Side-chain substitutions in a minibinder against a Sulfolobaceae CBS domain protein

The target was a CBS domain-containing protein from Sulfolobaceae, possibly a single domain of a longer chain. Its binding site was a mostly helical surface toward the C-terminal end.

Target sequence: MIVSQLITKKPVIASKDISIREAAKIMKKEEVGSLVIVDKDYKAIGIVTERDLLYAIADEIPLDKPVSEIMSQNPVTIEENSDISEAVALMTSREIRHLIVVDHDGKVKGVISIRDVARAVGAIALDLAFW

Starting binder, 88 residues: DEEEIEEFEEEIERIEERLRSGDVSKEELEEILEFLTRFVRRYRKYISRSKYRILKEMLAIIEQLIQNGDDQEIALRLMLLAIKILKR

Modelled complex:
């Protein structure tokens, strides 16, 4: 099973130049826990999570500042044709709950969560248990 | 060793009953996970390659899931599946 099979909807992405407030609005509207920040070539350059937004508020960072000021740079990615076992290894070794799925050119294809991976592993396991 | 396997089977049955009760604390889940991890590692020779690979992946995911209370239901279901694979 390859990681691209776990992608069920278009990735939620944005430019680094949007404000922190706009990032929060996008994440609320799209009901996602993270927002992938891309460059003009659709390559992942950052990720913003709900935790990042919470910390920005707690640190009293002005919400009209660019999201690039709070995003995590060099986000962890996985190639779309990778086996799901690689996703498990990355999520567990890096202690992360989301992976950005990219193509061969590094362009964002989607985001998968640990819950997506858990469901996929559970489906494989159920098939083995059923016989 | 047949006696050792039988003792583990008895413990597995107790764990499965406990998990199905649905009222299992995070600490209990961590203890069960540690037991299952040790069992799979110790008895690797009796587990097919495909079972061993999926069991290891399941246990690694469960470890991460049980750290977040919102994910305990998924963790519980994966644990029960892992036990079912082990019992086969």
């Amino acid at each position: 099973m390859i990681v691209s099979q776990l992608i069920t909807k278009k990735p939620v992405i944005a430019s680094k130049d949007i404000s922190i407030r706009e990032a929060a609005k996008i994440m609320k509207k799209e009901e996602v826990g993270s927002l992938v920040i891309v460059d003009k070539d659709y390559k992942a350059i950052g990720i913003v999570t709900e935790r990042d937004l919470l910390y920005a508020i707690a640190d009293e960072i002005p919400l009209d500042k660019p999201v690039s000021e709070i995003m995590s740079q060099n986000p962890v990615t996985i190639e779309e044709n990778s086996d799901i076992s690689e996703a498990v290894a990355l999520m567990t070794s890096r202690e992360i709950r989301h992976l950005i799925v990219v193509d061969h050119d590094g362009k964002v294809k989607g985001v998968i969560s640990i819950r997506d991976v858990a469901r996929a592993v559970g489906a494989i396991a159920l098939d083995l248990a059923f016989w | 060793d047949e006696e050792e396997i039988e003792e583990f089977e008895e413990e597995i049955e107790r764990i499965e009953e406990r998990l199905r009760s649905g009222d299992v604390s995070k600490e209990e889940l961590e203890e069960i996970l540690e037991f299952l991890t040790r069992f799979v590692r110790r008895y690797r020779k009796y587990i097919s390659r495909s079972k061993y690979r999926i069991l290891k992946e399941m246990l690694a995911i469960i470890e991460q899931l049980i750290q977040n209370g919102d994910d305990q239901e998924i963790a519980l279901r994966l644990m029960l599946l892992a036990i079912k694979i082990l019992k086969r």

The binder faced the site with its third and fourth helices. Each round applied substitutions to the parent, meaning the best design up to that point. All structures and outcomes here are computed predictions, with no experimental measurements behind them.

1. E57->Q/I85->V/R88->N was flagged for a predicted affinity gain. Binder Q57, on helix 3, kept the glutamate's contacts with target S85 and V88 while shedding its charge. On helix 4, the smaller V85 still met target A125 but no longer A129, and loop residue N88 only grazed target A129 and F130, where arginine had rested on A129. Less charge beside nonpolar surface may have helped, though no substitution could be credited alone. This variant became the parent.

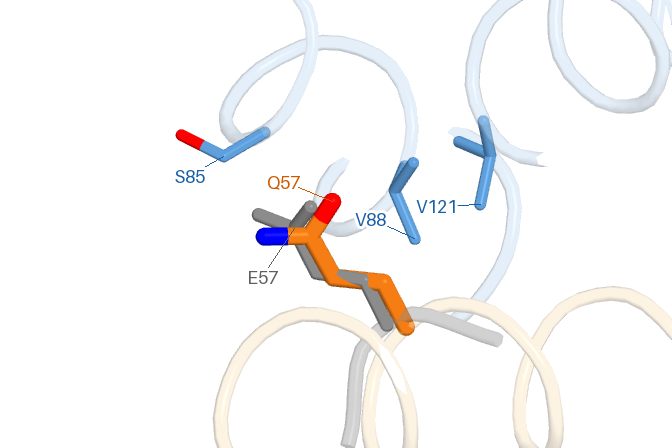
E57->Q beside target S85, V88 and V121, with the old side chain gray, the new one orange and target residues blue. Dashes in these pictures mark polar contacts in a single prediction; the text follows the consensus of the predictions, so the two can differ.

2. The variant S50->A/K51->R/I61->Y gave a large predicted affinity loss. It could not be placed reliably on the target, so its contacts were unknown. In the parent, binder S50 touched target L128 and K51 brushed it, while I61 nestled among target V88, I114, V117, A118 and V121. A bulky tyrosine with a polar tip plausibly fitted that hydrophobic patch poorly. The parent was kept.

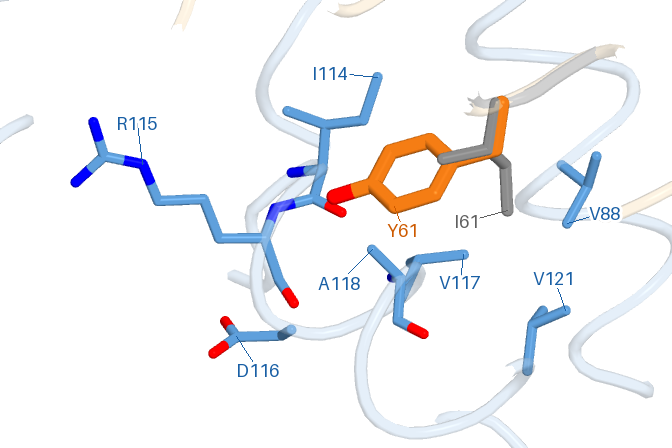
I61->Y, laid onto the parent's pose, with target V88, I114, V117, A118 and V121.

3. Introducing I54->F/Q64->S/L65->N brought a steep decline in predicted binding. No dependable complex emerged. All three sites lay on binder helix 3, where I54 had covered target V121, I124, A125 and L128, and Q64 and L65 had both met target I114. The rigid ring may have been awkward at 54, while the short, polar serine and asparagine offered I114 little. The variant was discarded.

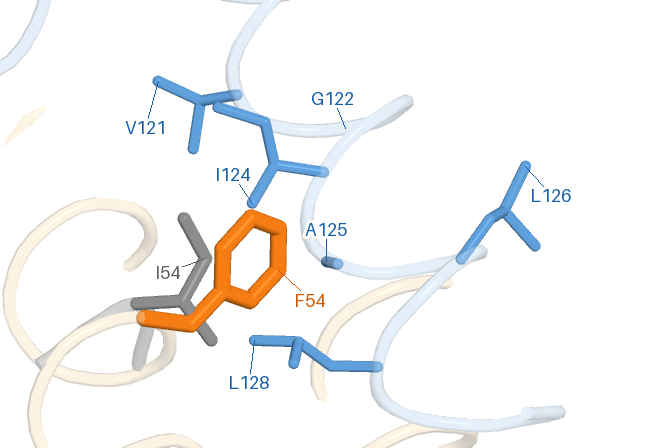
I54->F, superimposed on the parent's pose, near target V121, I124, A125 and L128.

4. For I54->Q/N88->Y, computed binding was much weaker. The binder's position became uncertain. Glutamine put an amide where binder I54 had faced only aliphatic target side chains, which offer no hydrogen bonds to replace those with water. That seemed a likelier cause than the tyrosine, since binder N88 had been marginal to the interface. The parent stood.

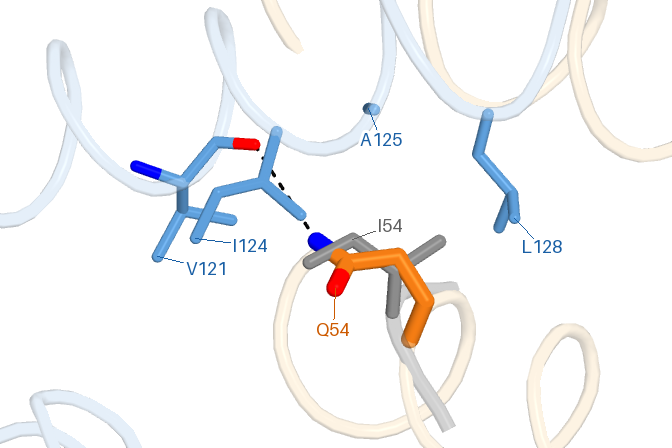
I54->Q with target V121, I124, A125 and L128.

5. Against the parent, I61->M/Q64->W was predicted to be far worse. Binder M61 reached the same target residues as isoleucine, and W64 spread beyond target I114 to T92, E95, I96 and R97. Binder D70 gained a salt bridge to target R97, but binder L65 lost target I114. Tryptophan may have crowded its neighbor, or flexible methionine may have fitted less snugly. The broader contact did not pay, and neither change was kept.

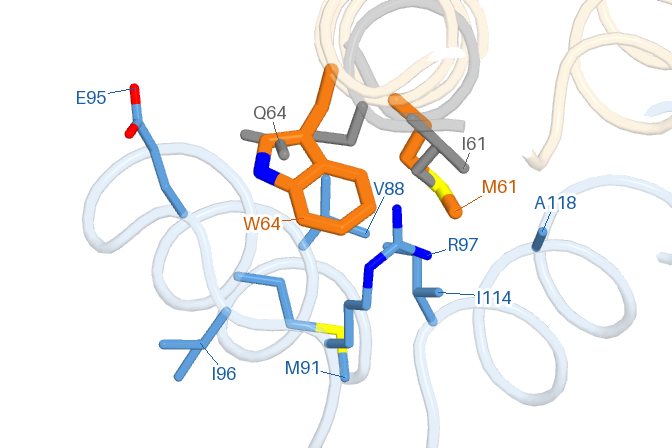
I61->M/Q64->W amid target V88, M91, E95, I96, R97, I114 and A118.

6. M58->L/K84->R/N88->F reduced predicted target engagement. Binder L58 met target V121 and A125 just as methionine had. On helix 4, R84 added target A129 to lysine's contact with F130, while binder F88 merely skimmed target A129, leaving its ring without a substantial target partner. These small shifts did not explain the loss. The parent remained.

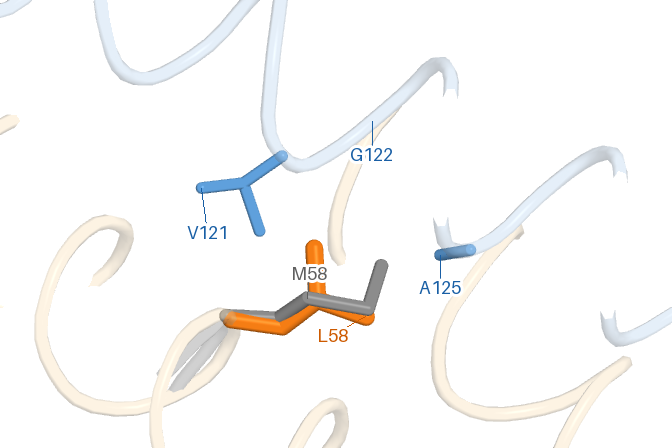
M58->L next to target V121, G122 and A125.

7. I54->R/L65->M/D71->S was flagged for a large predicted affinity loss. No trustworthy binding mode was found. Arginine brought a charge to the hydrophobic patch under binder I54, and serine removed the helix 4 carboxylate that had formed salt bridges with target R97 and R115. Either could have been costly, whereas methionine at least kept a nonpolar group at the position facing target I114. The set was dropped.

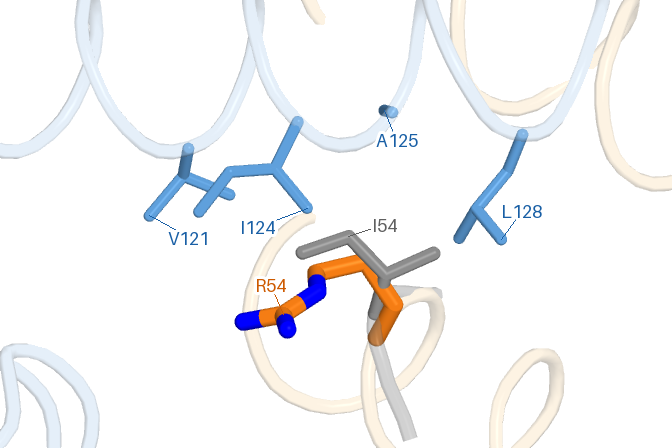
I54->R alongside target V121, I124, A125 and L128.

8. The variant I54->M/Q57->K/D71->Q showed a sharp drop in predicted affinity. Its placement was unresolved. Methionine kept binder position 54 hydrophobic but gave up the branched shape, and lysine added charge where Q57 had lain against target S85 and V88. Glutamine at 71 could donate and accept hydrogen bonds, yet could not pair charges with the target arginines. The parent was unchanged.

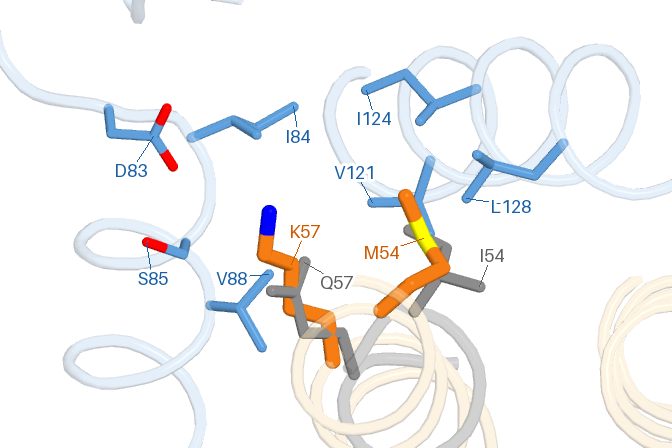
I54->M/Q57->K near target D83, S85, V88, V121, I124 and L128.

9. Introducing I54->K/N68->M/D71->N led to a severe fall in predicted binding. The model again settled on no clear arrangement. Binder N68, in a loop, had only brushed target R97. Asparagine at 71 preserved aspartate's size without its charge, but lysine simultaneously disturbed the nonpolar contact at 54, so the two effects could not be separated. Nothing was carried forward.

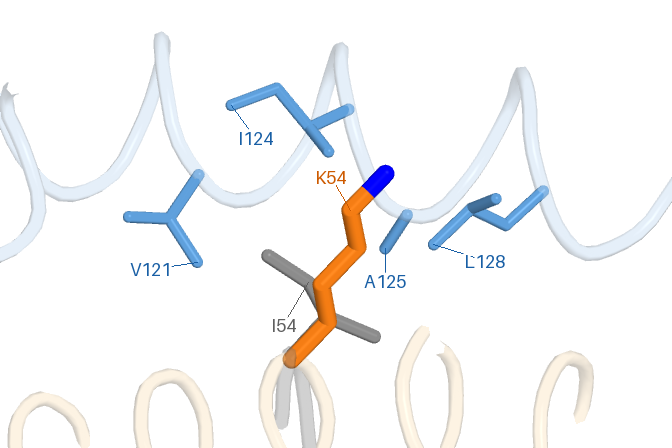
I54->K, overlaid on the parent's pose, facing target V121, I124, A125 and L128.

10. Computed binding for I74->L/K84->V was essentially unaltered. Both sites lay on binder helix 4. L74 kept isoleucine's contact with target R115 and added A118, while V84 touched target F130 as lysine had. Both contacts apparently could be made by more than one kind of aliphatic chain. With no clear advantage, the parent was retained.

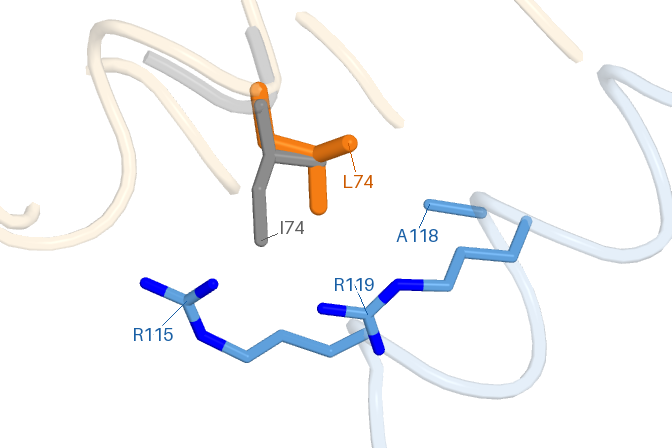
I74->L beside target R115, A118 and R119.

11. Relative to the parent, A60->Q/D71->I/N88->D was predicted to fare much worse. It yielded no credible docked structure. Glutamine enlarged binder A60, which had sat against target T92, and aspartate put a charge at the position near target A129 and F130. Isoleucine could not replace the salt bridges of binder D71, whose removal was now accompanied by a large loss even with I54 intact. The variant was set aside.

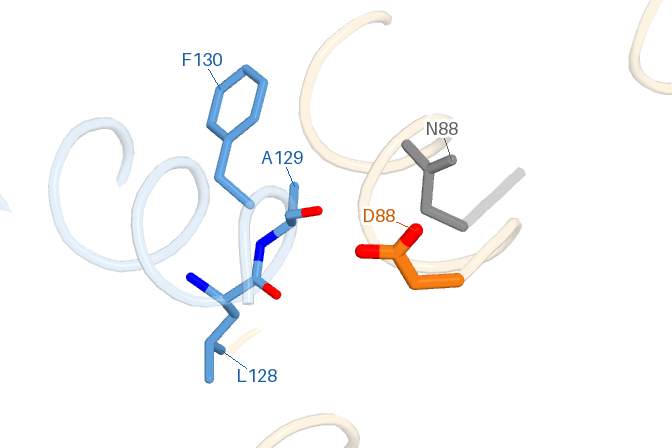
N88->D near target L128, A129 and F130.

12. I61->K/N88->D greatly reduced predicted engagement. No stable placement was obtained. Burying lysine where binder I61 had met target V88, I114, V117, A118 and V121 would strip water from a charge without supplying a partner. This was a plausible cause, although the aspartate at binder position 88, shared with round 11, could not be excluded. The parent stayed.

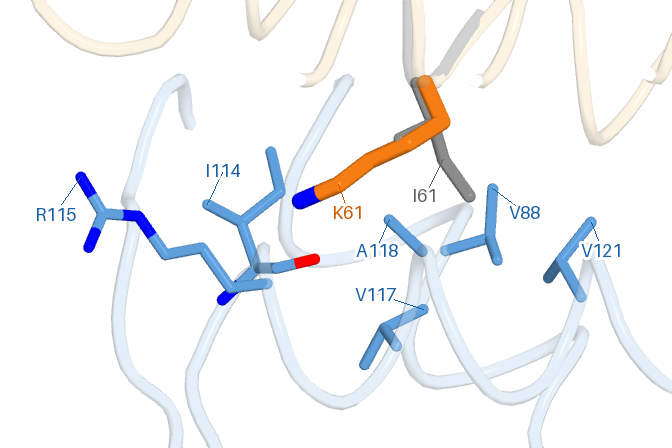
I61->K, set onto the parent's pose, among target V88, I114, V117, A118 and V121.

13. K51->M/I54->L/N88->K was flagged for a predicted affinity loss. Binder L54 held target I124, A125 and L128 but lost V121. Binder M51 gave up lysine's faint contact with target L128, and K88 only grazed target L128 and F130. Binder Q57 also lost target V88, and binder L81 lost target A125. Even moving a methyl branch at 54 may have loosened the fit, and the variant was not adopted.

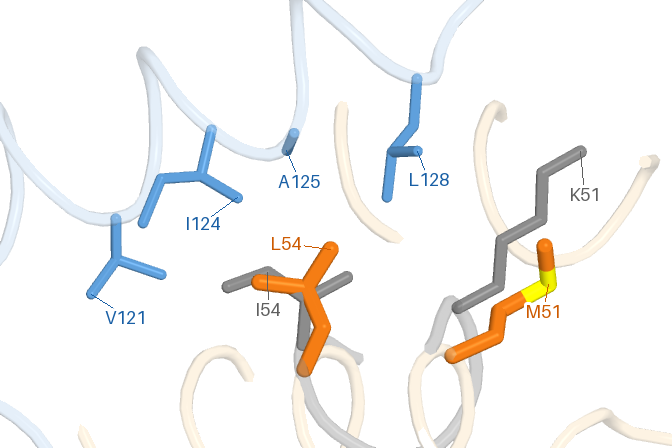
I54->L/K51->M with target V121, I124, A125 and L128.

14. The variant M58->A/N88->S gave a predicted affinity gain. Binder A58 only skimmed target V121, where methionine had met V121 and A125, while S88 settled against target A129 more fully than asparagine had. Binder L78 gained target A118 and V121, although binder I61 lost target V121 and binder L81 lost target A125. Smaller side chains may have let the helices reseat, but neither substitution was isolated. This became the new parent.

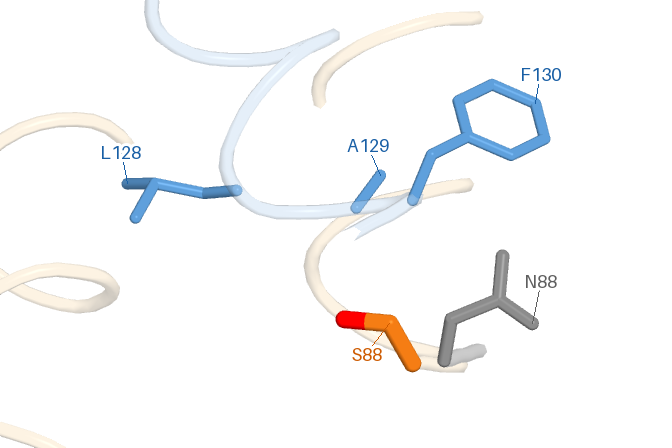
N88->S beside target L128, A129 and F130.

15. Introducing I54->P/A58->K/I61->M produced a large decline in predicted binding. The complex could not be modelled with confidence. Proline lacks a backbone NH and probably distorted binder helix 3, besides removing the isoleucine that covered target V121, I124, A125 and L128. Lysine added bulk and charge beside target V121, and methionine replaced the branched contact with target V88, I114 and A118. The round 14 parent was kept.

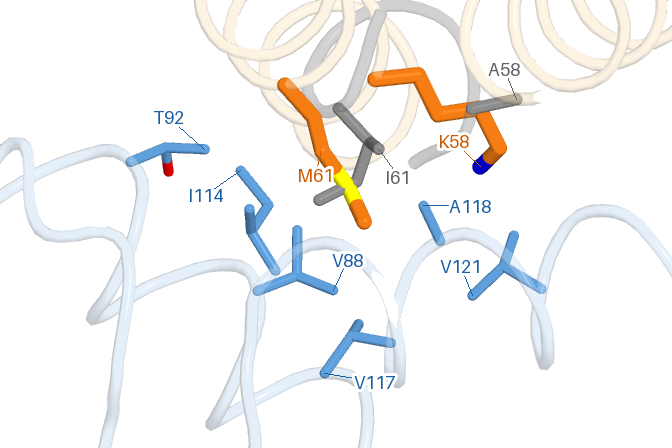
I61->M/A58->K near target V88, T92, I114, V117, A118 and V121.

16. For Q57->L/L65->H, computed binding was far weaker. Binder L57 added target V121 to glutamine's S85 and V88, and H65 still met target I114. Binder I61 regained target V121 while binder L78 lost it. Binder R53 formed a salt bridge with target D83, and target R97 switched from binder D71 to D70. A polar ring against I114, or the shifted packing, may have outweighed the additions. The variant was rejected.

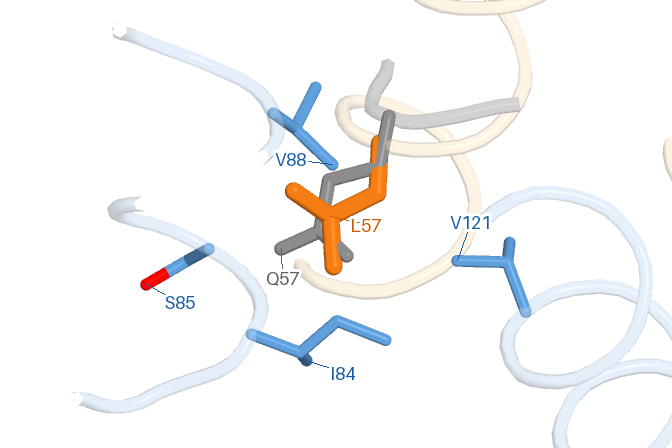
Q57->L with target I84, S85, V88 and V121.

17. Compared with the parent, I61->L/L65->F/R77->F was predicted to be worse. Binder L61 added target V121 to isoleucine's contacts, and F65 extended from target I114 to R115 and A118. Binder position 77, on helix 4, made no lasting target contact before or after. Binder D70 gained a salt bridge with target R97, but binder L78 lost target A118 and V121, suggesting that helix 3 gained at the expense of helix 4. The parent stood.

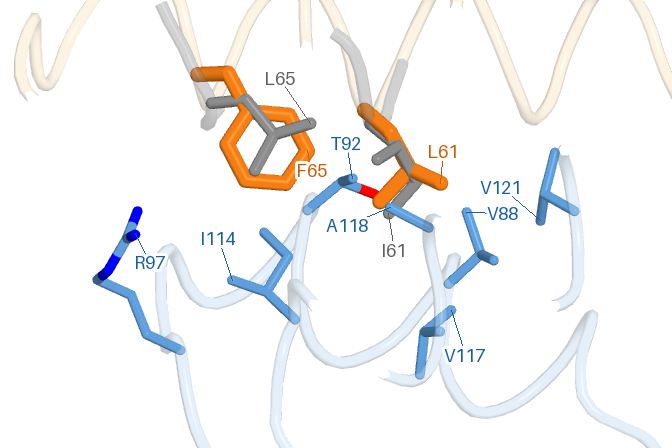
I61->L/L65->F amid target V88, R97, I114, V117, A118 and V121.

18. A58->V/L65->I/K84->H sharply reduced predicted engagement. Binder V58 pressed more fully on target V121, I65 kept target I114, and H84 retained target A129 but lost F130. Binder N68, D71 and L81 gained packing with target R97, R115 and A125, respectively, while binder L78 again lost target A118 and V121. Valine may have displaced L78, though the contacts did not account for so large a drop. The parent was retained.

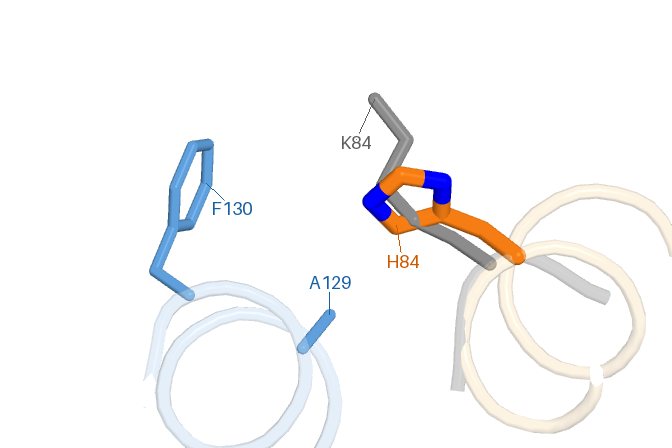
K84->H beside target A129 and F130.

The best design overall came from round 14 and differed from the start by E57->Q/M58->A/I85->V/R88->S. It was predicted to bind better than the starting design, with a confidently modelled interface.

Final binder: DEEEIEEFEEEIERIEERLRSGDVSKEELEEILEFLTRFVRRYRKYISRSKYRILKQALAIIEQLIQNGDDQEIALRLMLLAIKVLKS

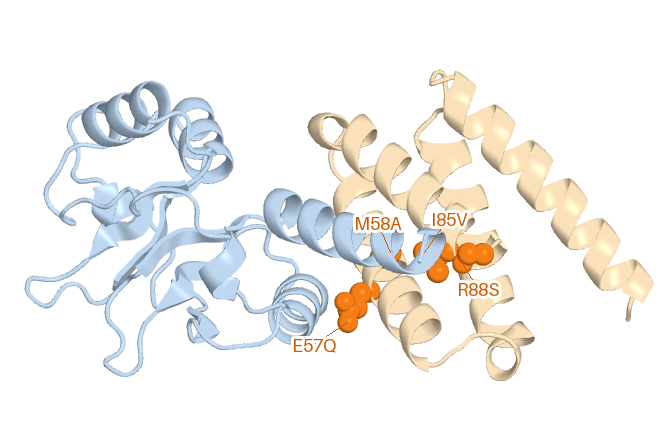
The final complex, with the target pale blue, the binder pale orange and side chains that differ from the start as orange spheres.

For this target, the predictions favored branched aliphatic side chains along its helical face. Binder I54 covered target V121, I124, A125 and L128, I61 met target V88, I114 and A118, and L65 met target I114. Binder D71 supplied a negative charge for target R97 and R115, and Q64 hydrogen-bonded to the backbone of target T92. Every variant replacing one of these five was predicted to be worse, though always with other substitutions present.

On binder helix 4, L78 lay on target A118 and V121, and L81 on target G122 and L126. The better designs had neutral glutamine at 57 and compact residues at 58, 85 and 88, while 74 and 84 tolerated leucine and valine together. The predictions argued against charged, polar or aromatic groups at 54 and 61, losing the acid at 71, and adding contacts that pulled L78 off the target.